# Fitting a three-helix minibinder to a DUF2279 protein

How does a binder grip a helical surface that is largely greasy, yet interrupted by serines and bordered by charges? It must cover nonpolar side chains without crowding them or stranding polar groups. Our target, a bacterial DUF2279 domain-containing protein, poses this problem to a minibinder of 88 residues. Every structure and outcome here is computed, and none rests on a binding measurement.

Target sequence: MDGWFGADKMKHFFLSAFIQSMAYSSARAAGASHDGAFVSATAATVGFGVGREIYDGRVKRAFSYKDLVWDGAGLAAGMVLVNNARR

Starting binder: NHLAFPLDLLGDMVEAVEIVAAADDDPGISSEELKAAVISNKEKMLSKVESEIKYLEENGDDEDSKDMIEMLKEIADFLRLLIKILKN

Predicted starting complex, target first:
Amino acid sequence: MDGWFGADKMKHFFLSAFIQSMAYSSARAAGASHDGAFVSATAATVGFGVGREIYDGRVKRAFSYKDLVWDGAGLAAGMVLVNNARR
Amino acid sequence: NHLAFPLDLLGDMVEAVEIVAAADDDPGISSEELKAAVISNKEKMLSKVESEIKYLEENGDDEDSKDMIEMLKEIADFLRLLIKILKN
Repeated sequence: MDGWFGADKMKHFFLSAFIQSMAYSSARAAGASHDGAFVSATAATVGFGVGREIYDGRVKRAFSYKDLVWDGAGLAAGMVLVNNARR
Repeated sequence: NHLAFPLDLLGDMVEAVEIVAAADDDPGISSEELKAAVISNKEKMLSKVESEIKYLEENGDDEDSKDMIEMLKEIADFLRLLIKILKN
């Protein structure tokens, strides 16, 4: 059963927040502006989330729109983290 | 400590962003110092993730452990890619 809450949903949330924050900090260290790093990190996070659900749907036959919702929540958490650190 | 792993990793994620913010606020931090600090943060995270994977492979035998190992391997691969990019 594909529930809204559970360990697998927490993994999607955490992974999305992780990718956003790590891609942002790496892009900034490589010389990107805040806006460039933020957009790039957002694109990476969306790409990973969507790509995983396409793979899950095609290969594992396990597509879940609820996983995408949690991917989005994790992205939002990463965005908040990045923006709060800016001041 | 295995039980502290999630909190340690969360702290390192916050640290990664704070390193960048500190560099933005302090003109005395060079671009080389910023890059080194970000690399060091990610190498520390990678080491913790690799240790947790090893722990779970040796001690976990249920489906939750297998799912966690898969996620941690994705995290490790992403960290390795970022470190490689930053060093080159």

Changes always refer to the binder. Each variant is built from and compared with the working design, the best so far.

## Helices 1 and 3 across the target face

Problem: How would predicted binding shift if the binder took on M13I?

Solution: It would probably not shift. In helix 1, Met13 lies against target Phe14, Ala17, Phe18 and Met22. Isoleucine keeps all but Ala17, which seems to be enough hydrophobic cover. We stay with the starting design.

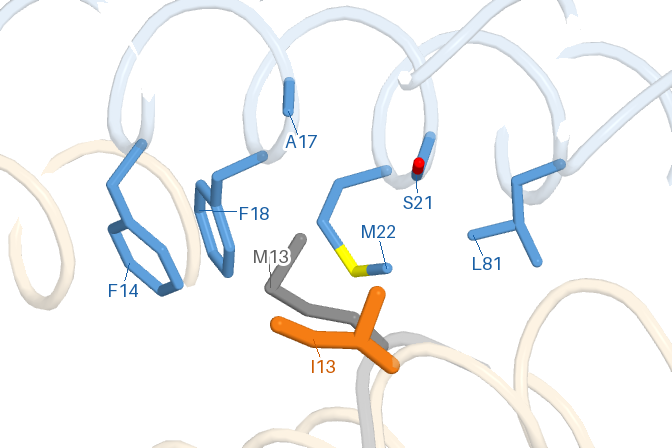
M13I beside target Phe14, Phe18 and Met22, with the old side chain gray, the new one orange and target residues blue. Each close-up shows one of several predicted models, with close polar atoms joined by dashes; the description keeps to bonds found in a majority of the models.

Problem: In which direction, if any, does L82Q move computed binding?

Solution: In neither. Leu82, in helix 3, rests on target Met22 and Ser26. Glutamine gives up that packing but hydrogen-bonds to Ser26, plausibly an even trade. Leucine stays.

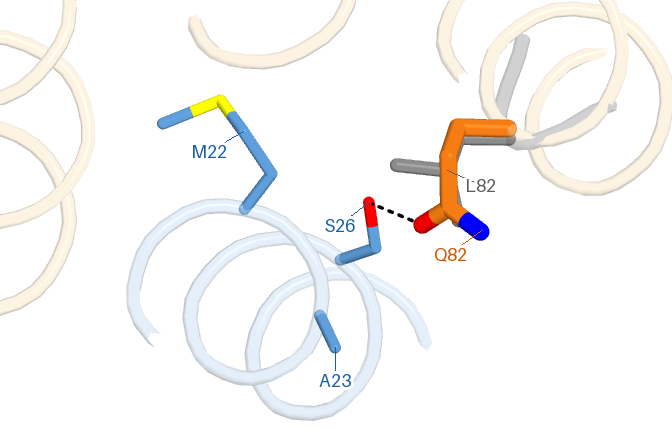
L82Q with target Met22 and Ser26.

Problem: Is the V17D variant a weaker or stronger predicted partner?

Solution: Apparently neither. Val17, in helix 1, touches target Ser21, Leu81, Val82 and Ala85. Aspartate keeps Val82 and hydrogen-bonds to Ser21, which may offset the lost packing. We keep valine.

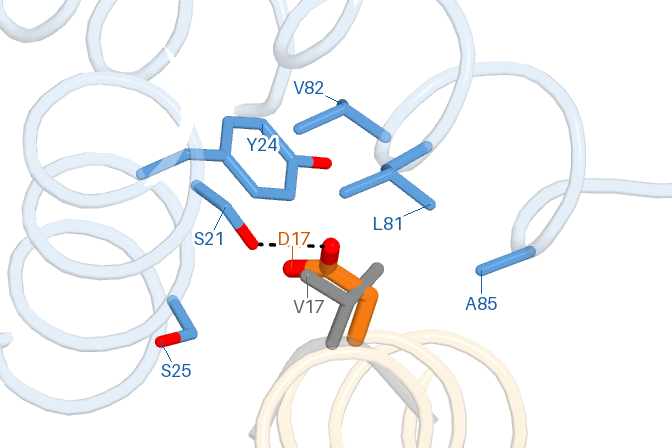
V17D among target Ser21, Leu81, Val82 and Ala85.

Problem: Does E70D disrupt the modelled association?

Solution: No, it is essentially unaffected. The shorter acid in helix 3 loses the salt bridge to target Lys60 and finds no steady replacement, so that bridge seems to contribute little. Glutamate remains.

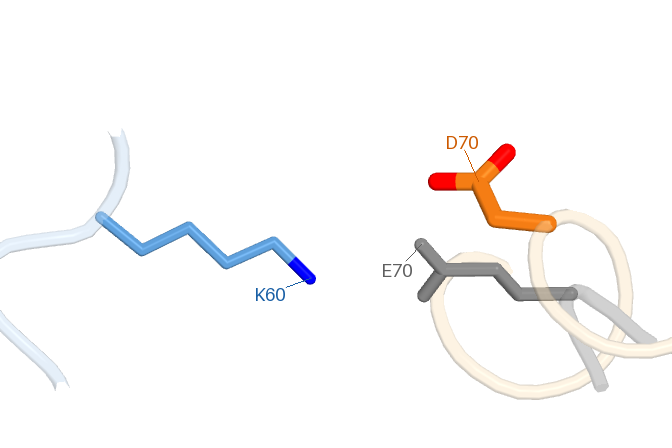
E70D near target Lys60.

Problem: Does L79Y give better predicted affinity than the working design has?

Solution: No, poorer, and we discard it. Leu79, in helix 3, meets target Phe18, whereas tyrosine meets Met22. Contacts along helix 1 also rearrange, with binder Met13 leaving target Phe14 and Met22. The larger ring may disturb how the helices sit.

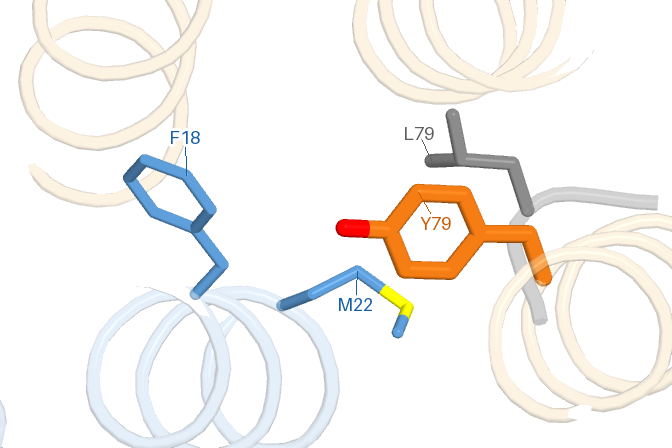
L79Y with target Phe18 and Met22.

Problem: Would D64E/L86F be expected to make binding worse or better?

Solution: Worse, so both are dropped. At one end of helix 3, Asp64 only grazes target Lys11, while Glu64 forms a backbone hydrogen bond with it. At the other, Phe86 keeps leucine's contacts with target Ser26 and Ala29 but loses Ala30, and binder Lys42 loses its hydrogen bond to target Ser25. The ring may fit poorly, but we cannot separate the two changes.

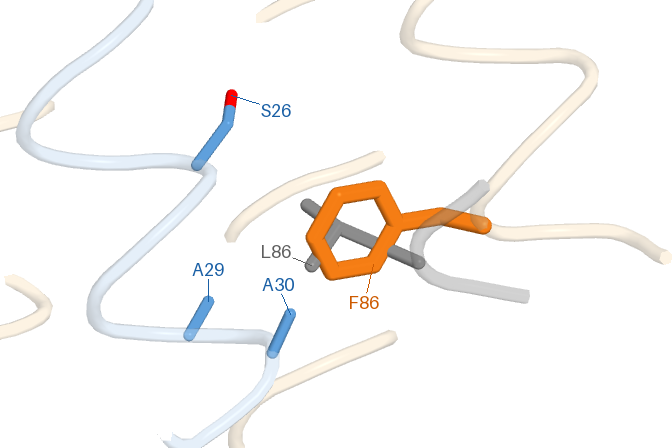
L86F against target Ser26, Ala29 and Ala30.

Problem: What would L9F do to predicted binding?

Solution: Probably very little. Leu9, in helix 1, touches target Phe14, and phenylalanine reaches Phe18 as well. The contacts do not explain why this brings no gain. Leucine stays.

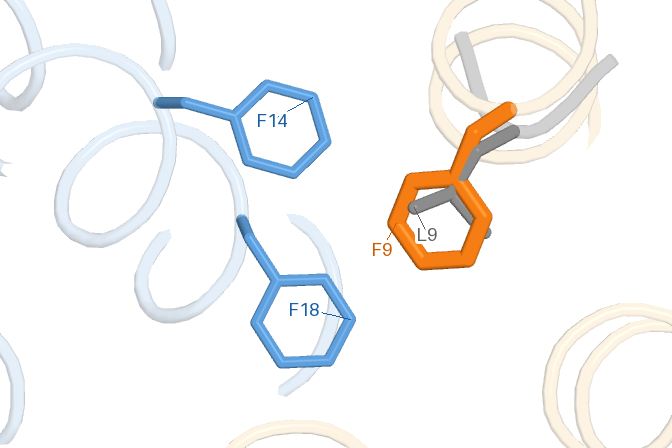
L9F beside target Phe14 and Phe18.

## The edge around target Arg28

Problem: Does computed binding go up or down with L34M?

Solution: It holds level. Leu34, in helix 2, rests on target Ala29, while methionine merely brushes Arg28 and Ala29. This contact appears to matter little, and we keep leucine.

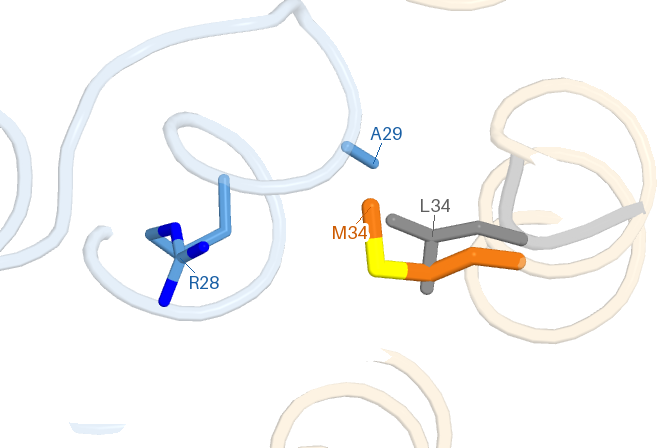
L34M near target Arg28 and Ala29.

Problem: Does V20L make a weaker or stronger partner in the model?

Solution: Weaker, it appears, so valine stays. Val20, in helix 1, lies against target Ser25 and Arg28. Leucine adds Tyr24, while binder Met13 loses target Ala17. Perhaps the longer side chain nudges the helix, though the contacts offer no clear cause.

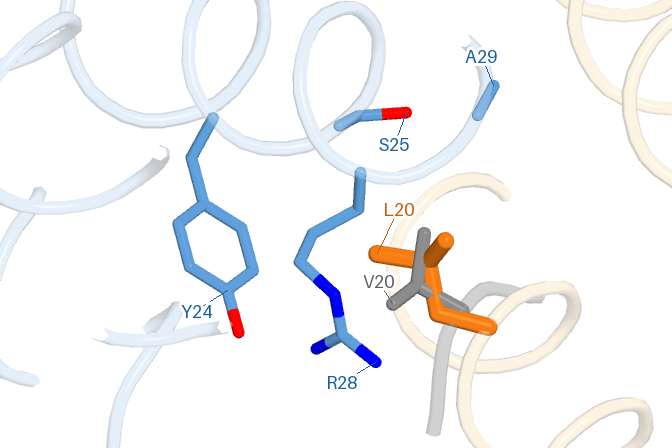
V20L with target Tyr24, Ser25 and Arg28.

## The target's serines and the flanking contacts

Problem: Does M13E/D67I disrupt the predicted association?

Solution: No, it promotes it, and this variant becomes the working design. Glu13 gives up methionine's contacts with target Phe14 and Ala17, keeps Phe18 and Met22, and hydrogen-bonds to Ser21 and the Met22 backbone. In helix 3, Asp67 scarcely reaches target Lys11, but isoleucine settles against Ala7, Asp8 and Lys11.

Even charged side chains have carbon stems to pack against, and removing an acid near target Asp8 might relieve repulsion. Either change, or both, could supply the gain.

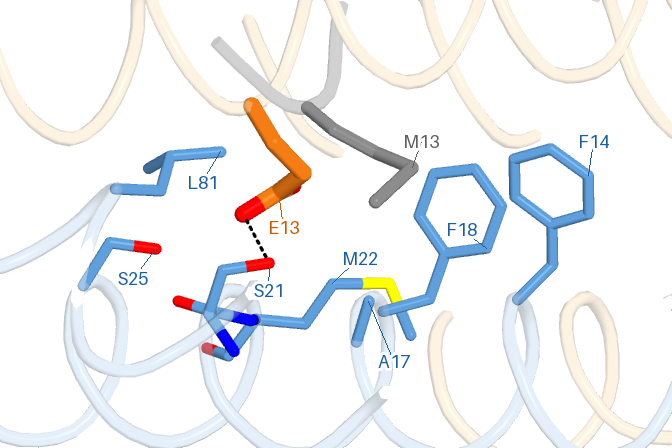
M13E among target Phe14, Phe18, Ser21 and Met22.

Problem: Does P6R/E74I improve on the working design's computed affinity?

Solution: No, it is about equal, and neither change is kept. Arginine in helix 1 touches target Phe14, as proline does. In helix 3, Ile74 keeps target Leu15 and adds Phe48 but loses glutamate's salt bridge to Arg52. Binder Glu70 takes over that bridge, possibly compensating.

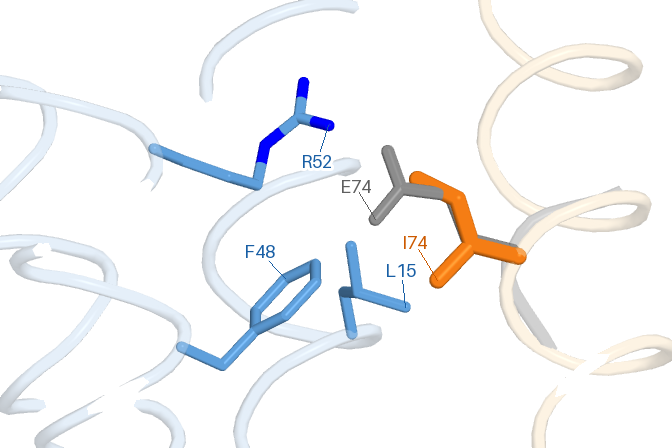
E74I with target Leu15, Phe48 and Arg52.

Problem: Hypothetically, would A21Q/D64E make the modelled binder worse or better?

Solution: Neither, so we leave both behind. In helix 1, glutamine packs against target Ala85 and Arg86, which alanine hardly reaches. Position 64 touches target Ala7 with either acid. Extra contact at this edge seems to add little.

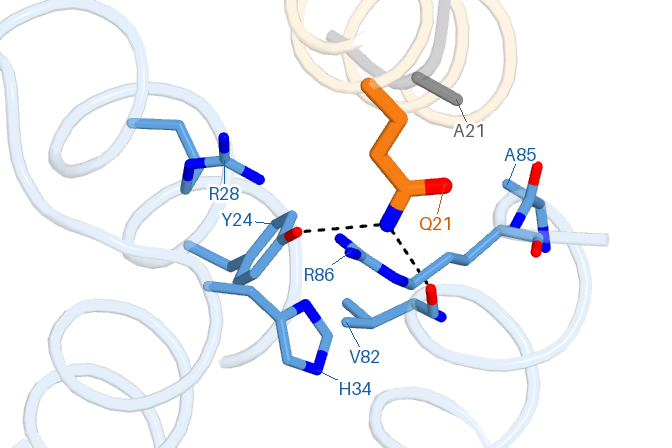
A21Q near target Ala85 and Arg86.

Problem: How would predicted binding shift with K42Y?

Solution: It would probably strengthen, and Tyr42 joins the working design. Lys42, in helix 2, touches target Met22 and hydrogen-bonds to Ser25. Tyrosine keeps a bond to Ser25, packs against Ser26 and hydrogen-bonds to the backbone at Met22 and Ser26. Binder Glu13 switches its bond from target Ser21 to Ser25. A rigid ring with a hydroxyl plausibly suits this patch, covering it while satisfying polar groups.

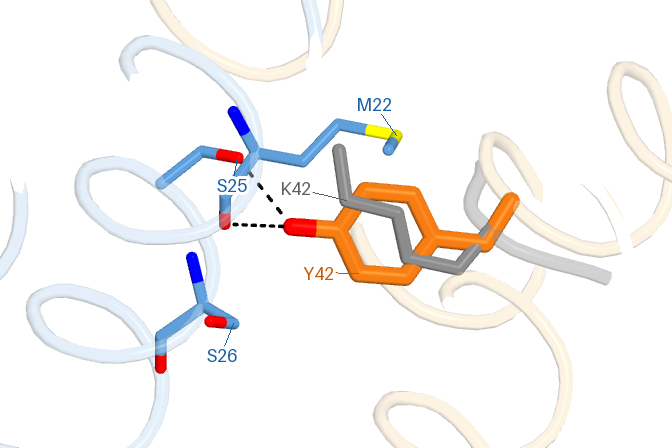
K42Y with target Met22, Ser25 and Ser26.

Problem: Which way, if either, does V17L move computed binding?

Solution: Upward, and we carry it forward. Val17 now contacts target Tyr24, Val82 and Ala85. Leucine loses Ala85 but adds Ser21 and Leu81. Its longer reach probably fills the space between these target helices better. Aspartate's earlier neutral result fits if valine never filled it well.

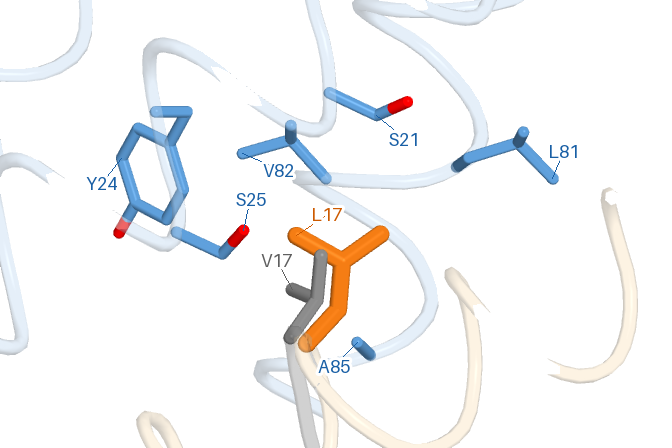
V17L among target Ser21, Tyr24, Leu81 and Val82.

## The aromatic patch and its surroundings

Problem: Is the L3E/A16K variant a weaker or stronger predicted partner?

Solution: Much weaker, it appears, and it is rejected. Both changes lie in helix 1. Leu3 covers target Met10 and Phe14, while glutamate makes no lasting contact. Lys16 presses on target Ser25, which alanine only skims, and binder Tyr42 loses its bond to that serine. Lost hydrophobic cover, crowding at the serine, or both could be responsible.

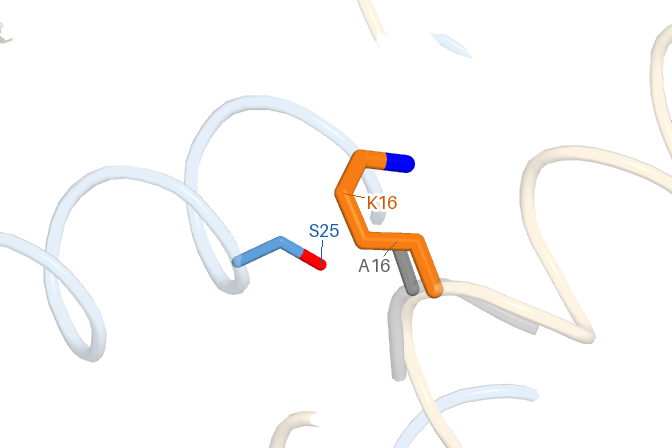
A16K beside target Ser25.

Problem: Does L10F disrupt the modelled association?

Solution: Yes, it weakens it, so leucine stays. Leu10, in helix 1, touches target Phe18 and Leu81, and phenylalanine adds Phe14 and Ala17. But binder Leu3, Leu7 and Val14 lose target Met10, Phe14 and Leu81, respectively. The ring seems to gain its contacts at its neighbours' expense.

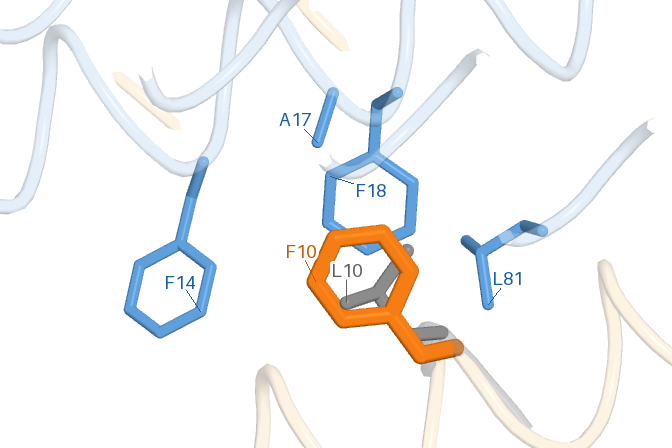
L10F with target Phe14, Ala17, Phe18 and Leu81.

Problem: Does F78A give better predicted affinity than the working design has?

Solution: No, about equal. Phe78, in helix 3, covers target Ile19, Met22 and Ala23, whereas alanine barely reaches Met22. The contacts do not explain why losing a whole ring costs so little. Phenylalanine remains.

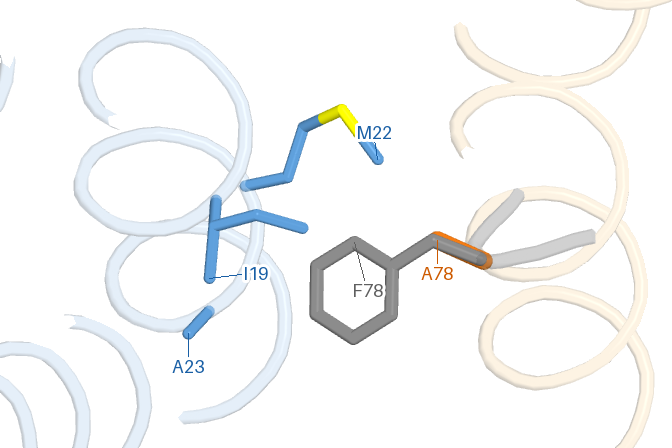
F78A with target Ile19, Met22 and Ala23.

Problem: Would K35R make predicted binding worse or better?

Solution: Neither. Both side chains, in helix 2, carry a positive charge and only brush target Ala29 and Ala30, so there is probably little to gain. Lysine stays.

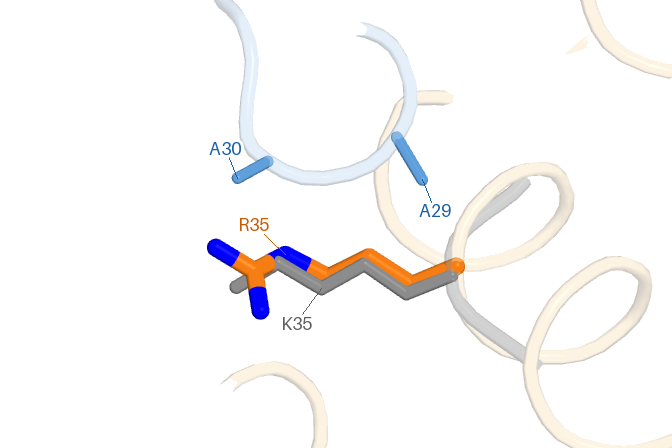
K35R near target Ala29 and Ala30.

## The whole interface

The best design carries M13E/V17L/K42Y/D67I. It is predicted to bind far better than the start, with a confidently modelled interface.

Final binder: NHLAFPLDLLGDEVEALEIVAAADDDPGISSEELKAAVISNYEKMLSKVESEIKYLEENGDDEDSKIMIEMLKEIADFLRLLIKILKN

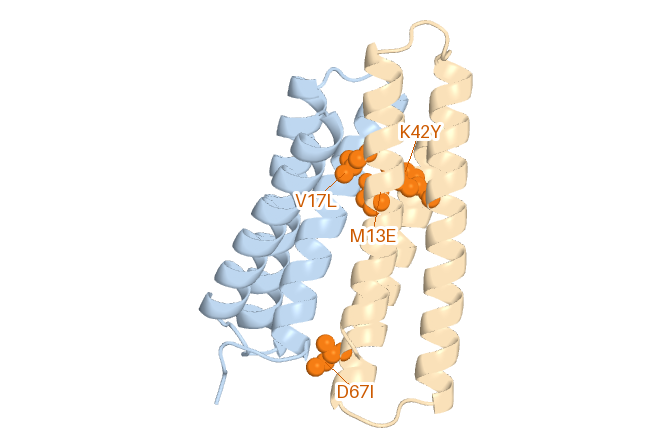
The final complex, with the target pale blue, the binder pale orange and the changed side chains as orange spheres.

What does this target want? The predictions favor moderately sized hydrophobic side chains over target Phe14, Phe18 and Met22, supplied by binder Leu3, Leu10 and Leu79, with Leu17 reaching target Leu81 and Val82. At the target's Ser25 and Ser26, they favor packing combined with hydrogen bonds, as binder Tyr42 provides. Binder Glu13 beside these serines and Ile67 against target Ala7, Asp8 and Lys11 are favored as a pair.

The predictions discourage phenylalanine at binder position 10, leucine at 20 and tyrosine at 79, along with the pairs L3E/A16K and D64E/L86F. Positions 9, 34, 35, 70, 78 and 82 tolerate the replacements tried. Added bulk is expected to help where there seems to be room for it, and extra contacts alone do not make a better design.